The target is a DUF465 domain-containing protein from Bradyrhizobium.

Target sequence: MDRATLLRHLAEAERHVADGERHIARQEELINELRRDGHDLETASEVLATMQQSQVLHLEHRDRILREIDELE

Starting nanobody, numbered sequentially along its chain: EVQLLESGGGEVQPGGSLRLSCAASGFTVSTSIMSWYRQAPGKQREWVSTISPKGNPYYAESVKGRFTISRDNAKNTLYLQMSSLRAEDTAVYYCATSLRVRIGGILILPLYWGQGTLVTVKP

Structure prediction before any mutation:
């Protein structure tokens, strides 16, 4: 894969990382709101765990792209 | 304890320059993937620049040629030199890193952020 393509993939991967952090923060706010109101937290917590697992994958993917670009330098 | 502390933000005229700093503690900058992100009012946080552990810099298209990411390994500090600033660069700028952490034999990749530093480019 050439350098220009890897750079586009890096930008996309970094965008996914930023989006994932925003989604996690919003979900954490929802959980806090549910806790304050005395509602059940189970479903919202399962969604958060899924978001966190996805974020690990986003970061691992970003790391792989960086390593590949660095090999070309 | 991992900490990232951004500074150097401020008000500047269009075409001006600023240098942002990110003082890091609890980990080594020179062996880490270090990034800058920014968030303008009412917009999503967006990637600005990343420096790899080998020291190679990478930039978003919107800042390429105007911003320079660098680090000072002796001071454990990340920098962002911003030049030719435009109104669209107005944002809170965040320093970030992900670290590999083992908890009970399980590898995780927590992402750490600083508090941010505000850059305002006057109209």
């Amino acid at each position: 894969m050439d350098r220009a393509t890897l750079l586009r993939h890096l930008a996309e991967a970094e965008r996914h990382v930023a989006d994932g952090e925003r989604h996690i923060a919003r979900q954490e706010e929802l959980i806090n709101e549910l806790r304050r109101d005395g509602h059940d937290l189970e479903t919202a917590s399962e969604v958060l765990a899924t978001m966190q697992q996805s974020q690990v994958l986003h970061l691992e993917h970003r790391d792989r792209i960086l390593r590949e670009i660095d090999e070309l330098e | 304890e991992v900490q990232l502390l951004e500074s150097g933000g401020g008000e500047v005229q269009p075409g001006g320059s600023l240098r942002l700093s990110c003082a890091a503690s609890g980990f080594t900058v020179s062996t880490s993937i270090m990034s800058w992100y920014r968030q303008a009012p009412g917009k999503q946080r967006e990637w600005v620049s990343t420096i790899s552990p080998k020291g190679n810099p990478y930039y978003a298209e919107s800042v390429k040629g105007r911003f320079t990411i660098s680090r000072d390994n002796a001071k454990n500090t990340l920098y962002l030199q911003m030049s030719s600033l435009r109104a669209e660069d107005t944002a809170v700028y965040y320093c970030a890193t992900s670290l590999r952490v083992r908890i009970g034999g399980i590898l995780i990749l927590p992402l750490y952020w600083g508090q941010g530093t505000l850059v305002t480019v006057k109209p």

All structures and binding effects here are model predictions, and experiments might show something different.

What happens when the nanobody takes Thr50→His and Leu109→Tyr?

Prediction: It is expected to be a far weaker binder, so the starting design remains the current lead. Thr50 hydrogen-bonds to target Glu14, and Leu109 rests against target Leu59 and Glu60. The new rings may crowd these sites, but the variant has no reliable modelled placement to inspect.

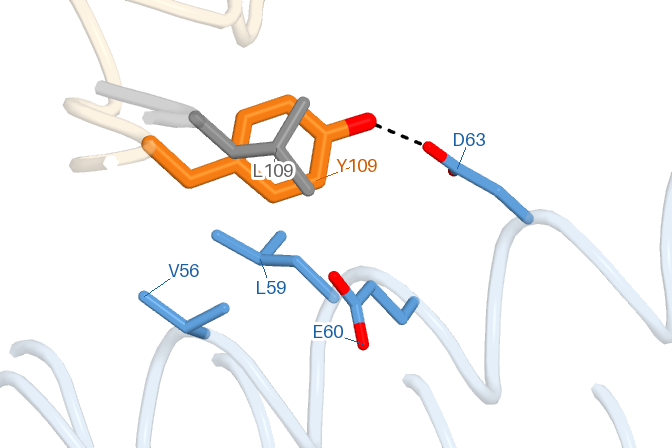
Leu109→Tyr near target Leu59 and Glu60, with the old side chain gray, the new one orange and target residues blue. Throughout, dashed lines are the polar contacts of just the one model drawn; the discussion ignores those that don't recur across predictions.

How do Ser52→His and Asn56→Tyr fare in the CDR2 loop?

Prediction: They make a much poorer predicted binder and are dropped. Both original side chains hydrogen-bond to target Asp70. No convincing complex emerges, perhaps because bulky rings cannot reproduce that close polar fit.

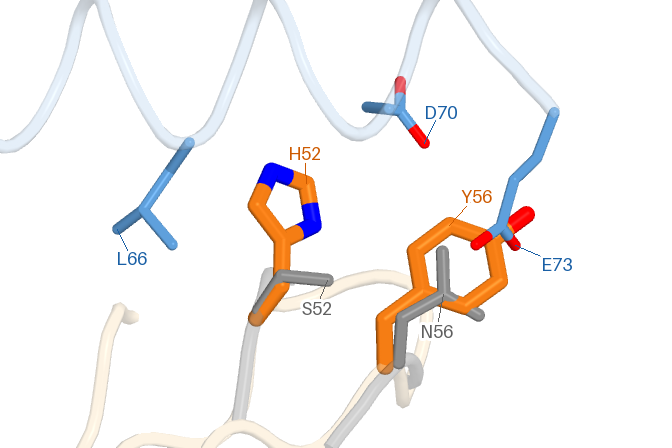
Ser52→His and Asn56→Tyr beside target Leu66, Asp70 and Glu73.

What about Arg100→His and Leu109→Lys in CDR3?

Prediction: This design is expected to be a stronger binder and becomes the current lead. Arg100 had a salt bridge to target Asp63 but sat near the target's positive Arg67. His100 makes no lasting contact, while Lys109 takes over the bridge and still leans on target Leu59. Binder Ser52 also gains contact with target Leu66, and binder Ser98 loses its hydrogen bond to target Arg62. Reaching Asp63 without the repulsion plausibly explains the pair's benefit.

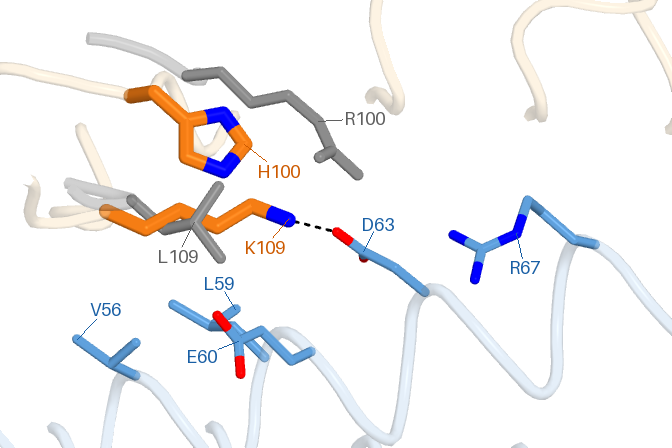
Arg100→His and Leu109→Lys near target Leu59, Asp63 and Arg67.

Where do Ile33→Glu and Lys54→Asn take the design?

Prediction: The result is a far poorer predicted binder, and the lead stands. Ile33 lies against target Asp63 and Leu66, and Lys54 against target Asp70. Adding an acid and removing a positive charge probably suits this acidic patch badly, though the variant's position is too uncertain to tell.

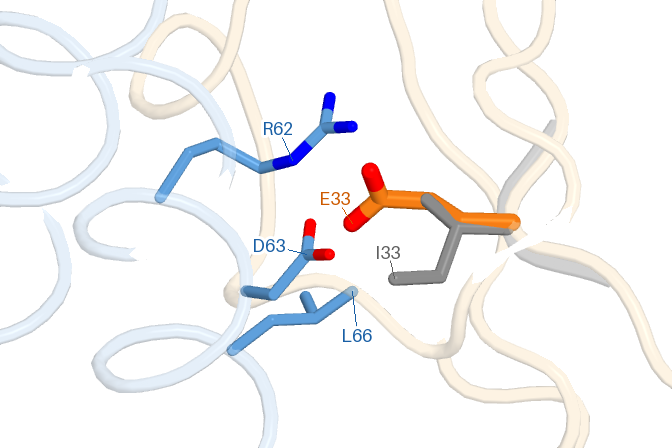
Ile33→Glu, overlaid on the lead's pose, near target Arg62, Asp63 and Leu66.

What does Pro110→Arg do alone?

Prediction: It gives a better predicted binder and is carried forward. The proline has no consistent target contact, and the arginine only grazes target Gln52 and Leu59. Those contacts hardly explain the gain; a freer CDR3 backbone or attraction to the acidic surface might.

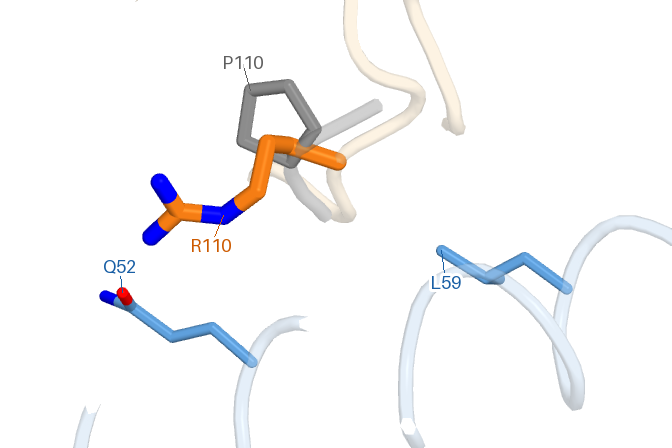
Pro110→Arg near target Gln52 and Leu59.

How does the lead respond to Lys109→Leu and Arg110→Lys?

Prediction: Expected binding is about the same, so neither is kept. Leu109 touches target Leu59 and Glu60 but cannot bridge to Asp63, while Lys110 stays positive and just brushes Leu59. Binder Trp47 also loses a hydrogen bond to target Glu14. The salt bridge from 109 seems dispensable here.

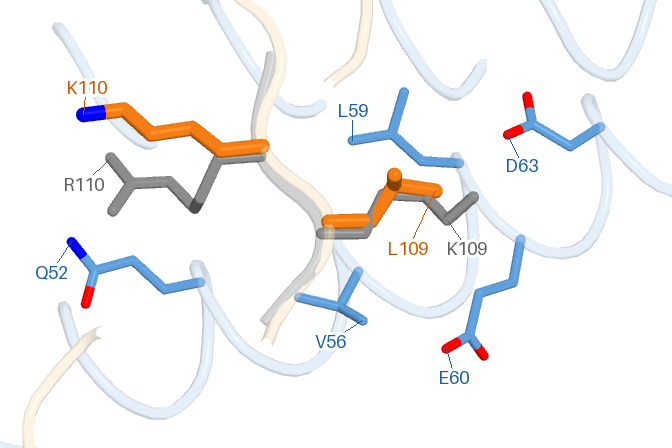
Lys109→Leu and Arg110→Lys near target Leu59, Glu60 and Asp63.

What follows from Ile33→Gln in CDR1?

Prediction: It is a comparable predicted binder, and Ile33 stays. Glutamine keeps contact with target Leu66 and trades target Asp63 for a hydrogen bond to Arg62. Binder Ser98 gains a hydrogen bond to Asp63, while binder Trp47 loses one to target Glu14, so the changes may cancel.

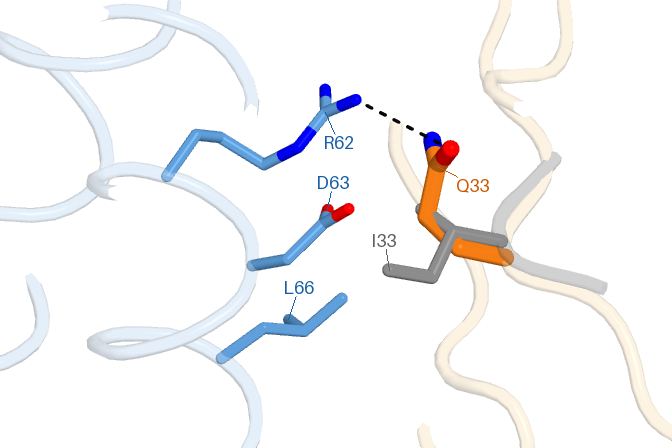
Ile33→Gln beside target Arg62, Asp63 and Leu66.

What if Tyr58→Trp accompanies Arg110→Asn?

Prediction: The variant is expected to be a much weaker binder and is set aside. Tyr58 covers target Leu7, Leu10, Leu66 and Ile69 and hydrogen-bonds to Asp70. Tryptophan reaches target Arg3 but gives up Leu66 and Asp70, while Asn110 only skims target Leu59. Extra bulk at 58, lost charge at 110, or both could be responsible.

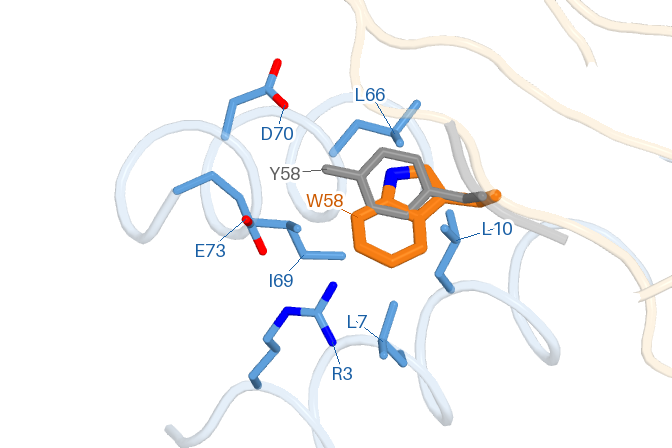
Tyr58→Trp among target Arg3, Leu7, Leu10, Leu66, Ile69 and Asp70.

How do Ile33→Arg, Lys54→Tyr and Leu111→Ile work together?

Prediction: A far poorer predicted binder results, leaving the lead unchanged. The original residues meet target Asp63 and Leu66, Asp70, and Glu21 and Leu59, respectively. Larger side chains at 33 and 54 may not fit, but without a trustworthy complex the cause stays open.

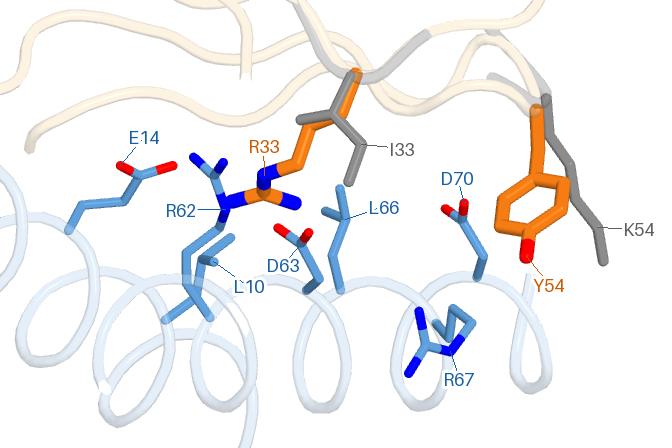
Ile33→Arg and Lys54→Tyr, overlaid on the lead's pose, near target Asp63, Leu66 and Asp70.

What is the effect of Ser52→Phe?

Prediction: This is expected to be a far weaker binder, so serine stays. Ser52 sits against target Leu66 and hydrogen-bonds to Asp70. Phenylalanine cannot make that bond and probably needs too much room; the nanobody no longer finds a clear placement.

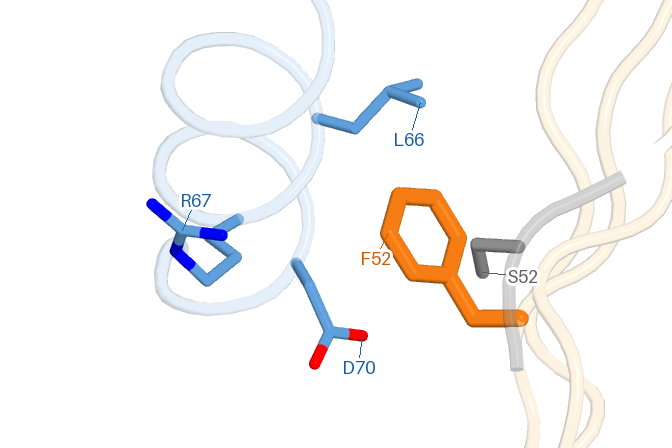
Ser52→Phe beside target Leu66, Arg67 and Asp70.

What comes of Ile33→Met, Ser98→Gly and Leu111→Ile?

Prediction: This step yields a poorer predicted binder and is not kept. Met33 adds contact with target Arg62, and Ile111 retains target Glu21 and Leu59. Gly98 loses serine's contact with Leu59 and may loosen CDR3, though no substitution can be singled out.

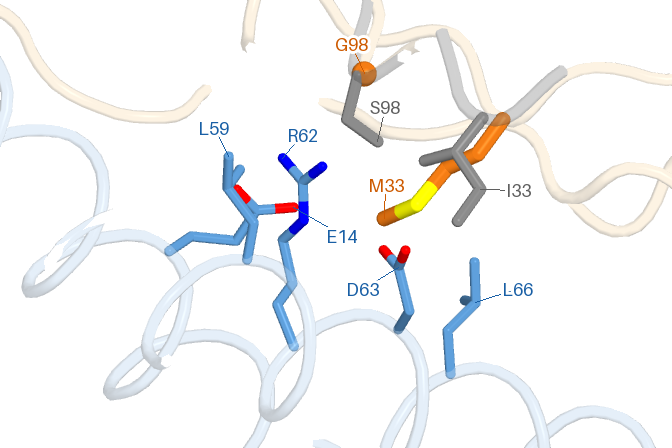
Ile33→Met and Ser98→Gly near target Leu59, Arg62, Asp63 and Leu66.

How does Tyr58→Asn compare with the lead?

Prediction: Modelled binding is essentially unchanged, and the lead keeps Tyr58. Asparagine retains only target Leu10, losing the other hydrophobic contacts and the bond to target Asp70. The contacts do not explain this tolerance, which suggests the earlier tryptophan variant suffered from something beyond losing that bond.

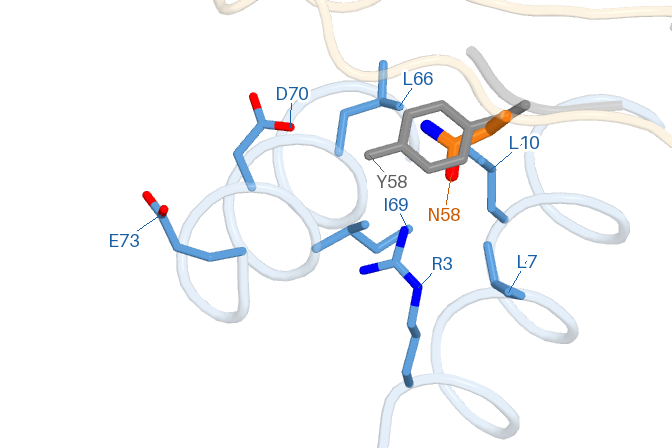
Tyr58→Asn among target Leu7, Leu10, Leu66, Ile69 and Asp70.

And Ser52→Glu?

Prediction: It makes a much poorer predicted binder and is discarded. A small hydrogen-bond donor beside target Asp70 becomes a longer, negative side chain, and no dependable complex forms. Repulsion is plausible, as is the crowding suspected with phenylalanine.

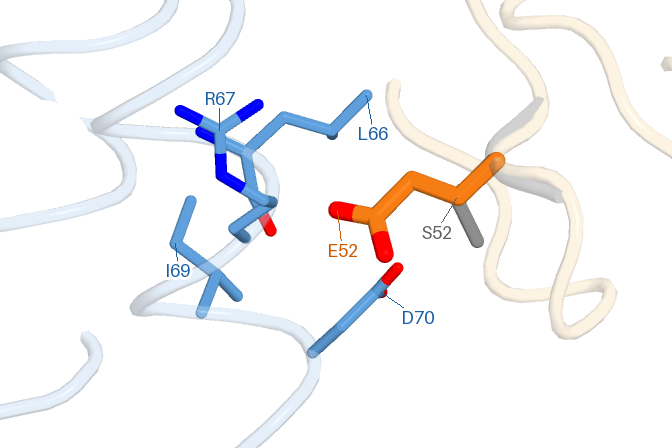
Ser52→Glu, overlaid on the lead's pose, near target Leu66, Arg67 and Asp70.

What happens with Asn56→Tyr and Tyr58→Asp?

Prediction: The design is expected to be a far weaker binder, so the lead holds. Two hydrogen-bond partners of target Asp70 are replaced, and the binding geometry becomes uncertain. Since asparagine is tolerated at 58, the new negative charge or the ring at 56 is a likelier cause than losing Tyr58.

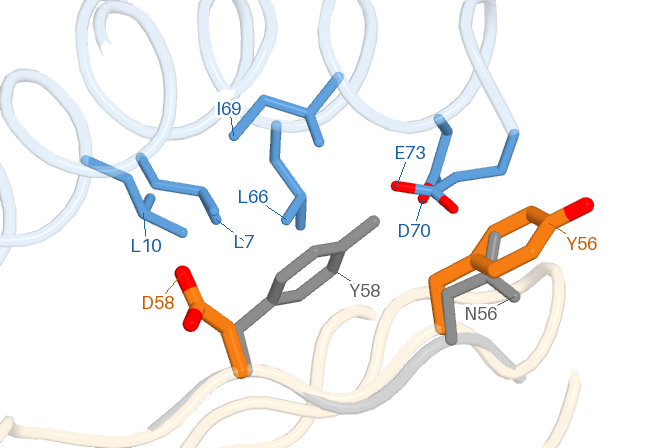
Asn56→Tyr and Tyr58→Asp, overlaid on the lead's pose, near target Leu10, Asp70 and Glu73.

What do Pro53→Ser, Leu99→Ala and His100→Trp bring?

Prediction: Together they give a better predicted binder, which becomes the current lead. Pro53 only grazed target Asp70, and none of the new residues holds a target contact. Elsewhere, binder Ile108 meets target Gln52, while target Glu21 gains a salt bridge from binder Arg110 and a backbone hydrogen bond from Leu111, losing its bond to Trp113. The benefit appears indirect, perhaps through a reshaped CDR3.

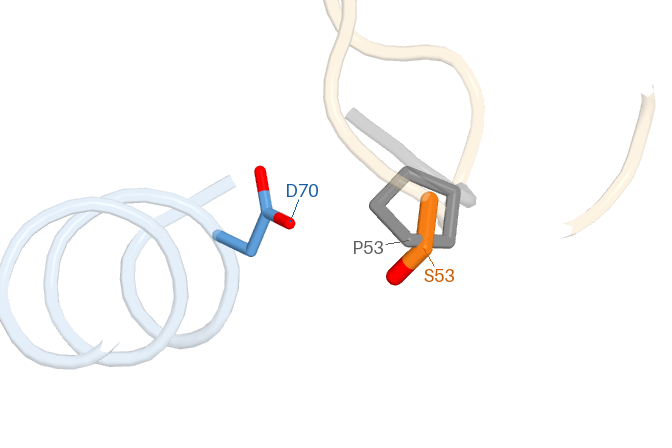
Pro53→Ser near target Asp70.

How do Thr50→Ile, Ser52→Asn and Asn56→Gly fare?

Prediction: This variant is expected to be a much weaker binder and is dropped. Asn52 still bonds to target Asp70, but Gly56 loses both Asp70 and Glu73. Ile50 touches target Arg62 and Leu66 without threonine's bond to Glu14, and binder Tyr37, Lys54 and Ser98 also lose contacts. A thinner polar network probably contributes.

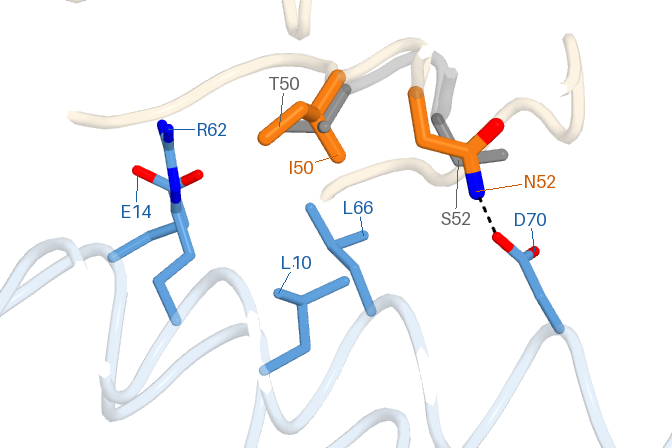
Thr50→Ile and Ser52→Asn near target Glu14, Arg62, Leu66 and Asp70.

The best design overall carries Pro53→Ser, Leu99→Ala, Arg100→Trp, Leu109→Lys and Pro110→Arg, and is a far better predicted binder than the start.

Final sequence: EVQLLESGGGEVQPGGSLRLSCAASGFTVSTSIMSWYRQAPGKQREWVSTISSKGNPYYAESVKGRFTISRDNAKNTLYLQMSSLRAEDTAVYYCATSAWVRIGGILIKRLYWGQGTLVTVKP

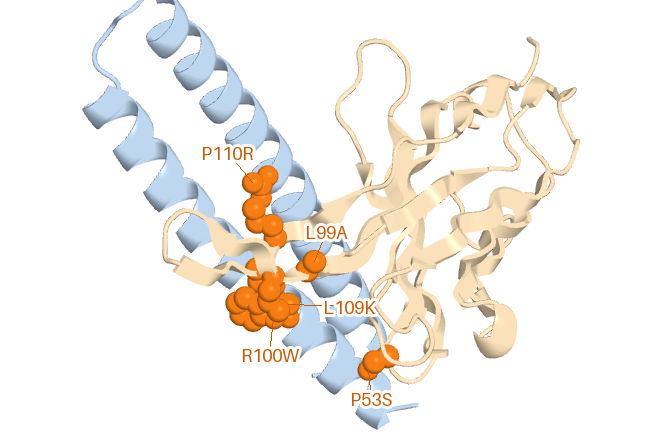
The final complex, with the target pale blue, the binder pale orange and the side chains that differ from the start as orange spheres.

Against this helical target, the predictions favor compact, polar CDR2 residues: Thr50 facing target Glu14, and Ser52 and Asn56 facing target Asp70. The evidence is clearest for Ser52, where both a ring and an acid fail on their own. Around them, binder Ile33, Tyr37, Trp47 and Tyr58 cover a surface including target Leu10, Ala18 and Leu66, although 33 accepts glutamine and 58 accepts asparagine.

In CDR3, they favor positive side chains near target acids and away from target Arg67. Binder Arg110 ends up bridging target Glu21 and Glu28, with Leu111 against target Val17, while Lys109's bridge to target Asp63 looks optional. Loop residues that never touch the target are also worth varying. The things to avoid are added bulk at binder positions 50, 52 and 56 and new acids facing target Asp63 or Asp70, bearing in mind that much of this evidence comes from combined substitutions.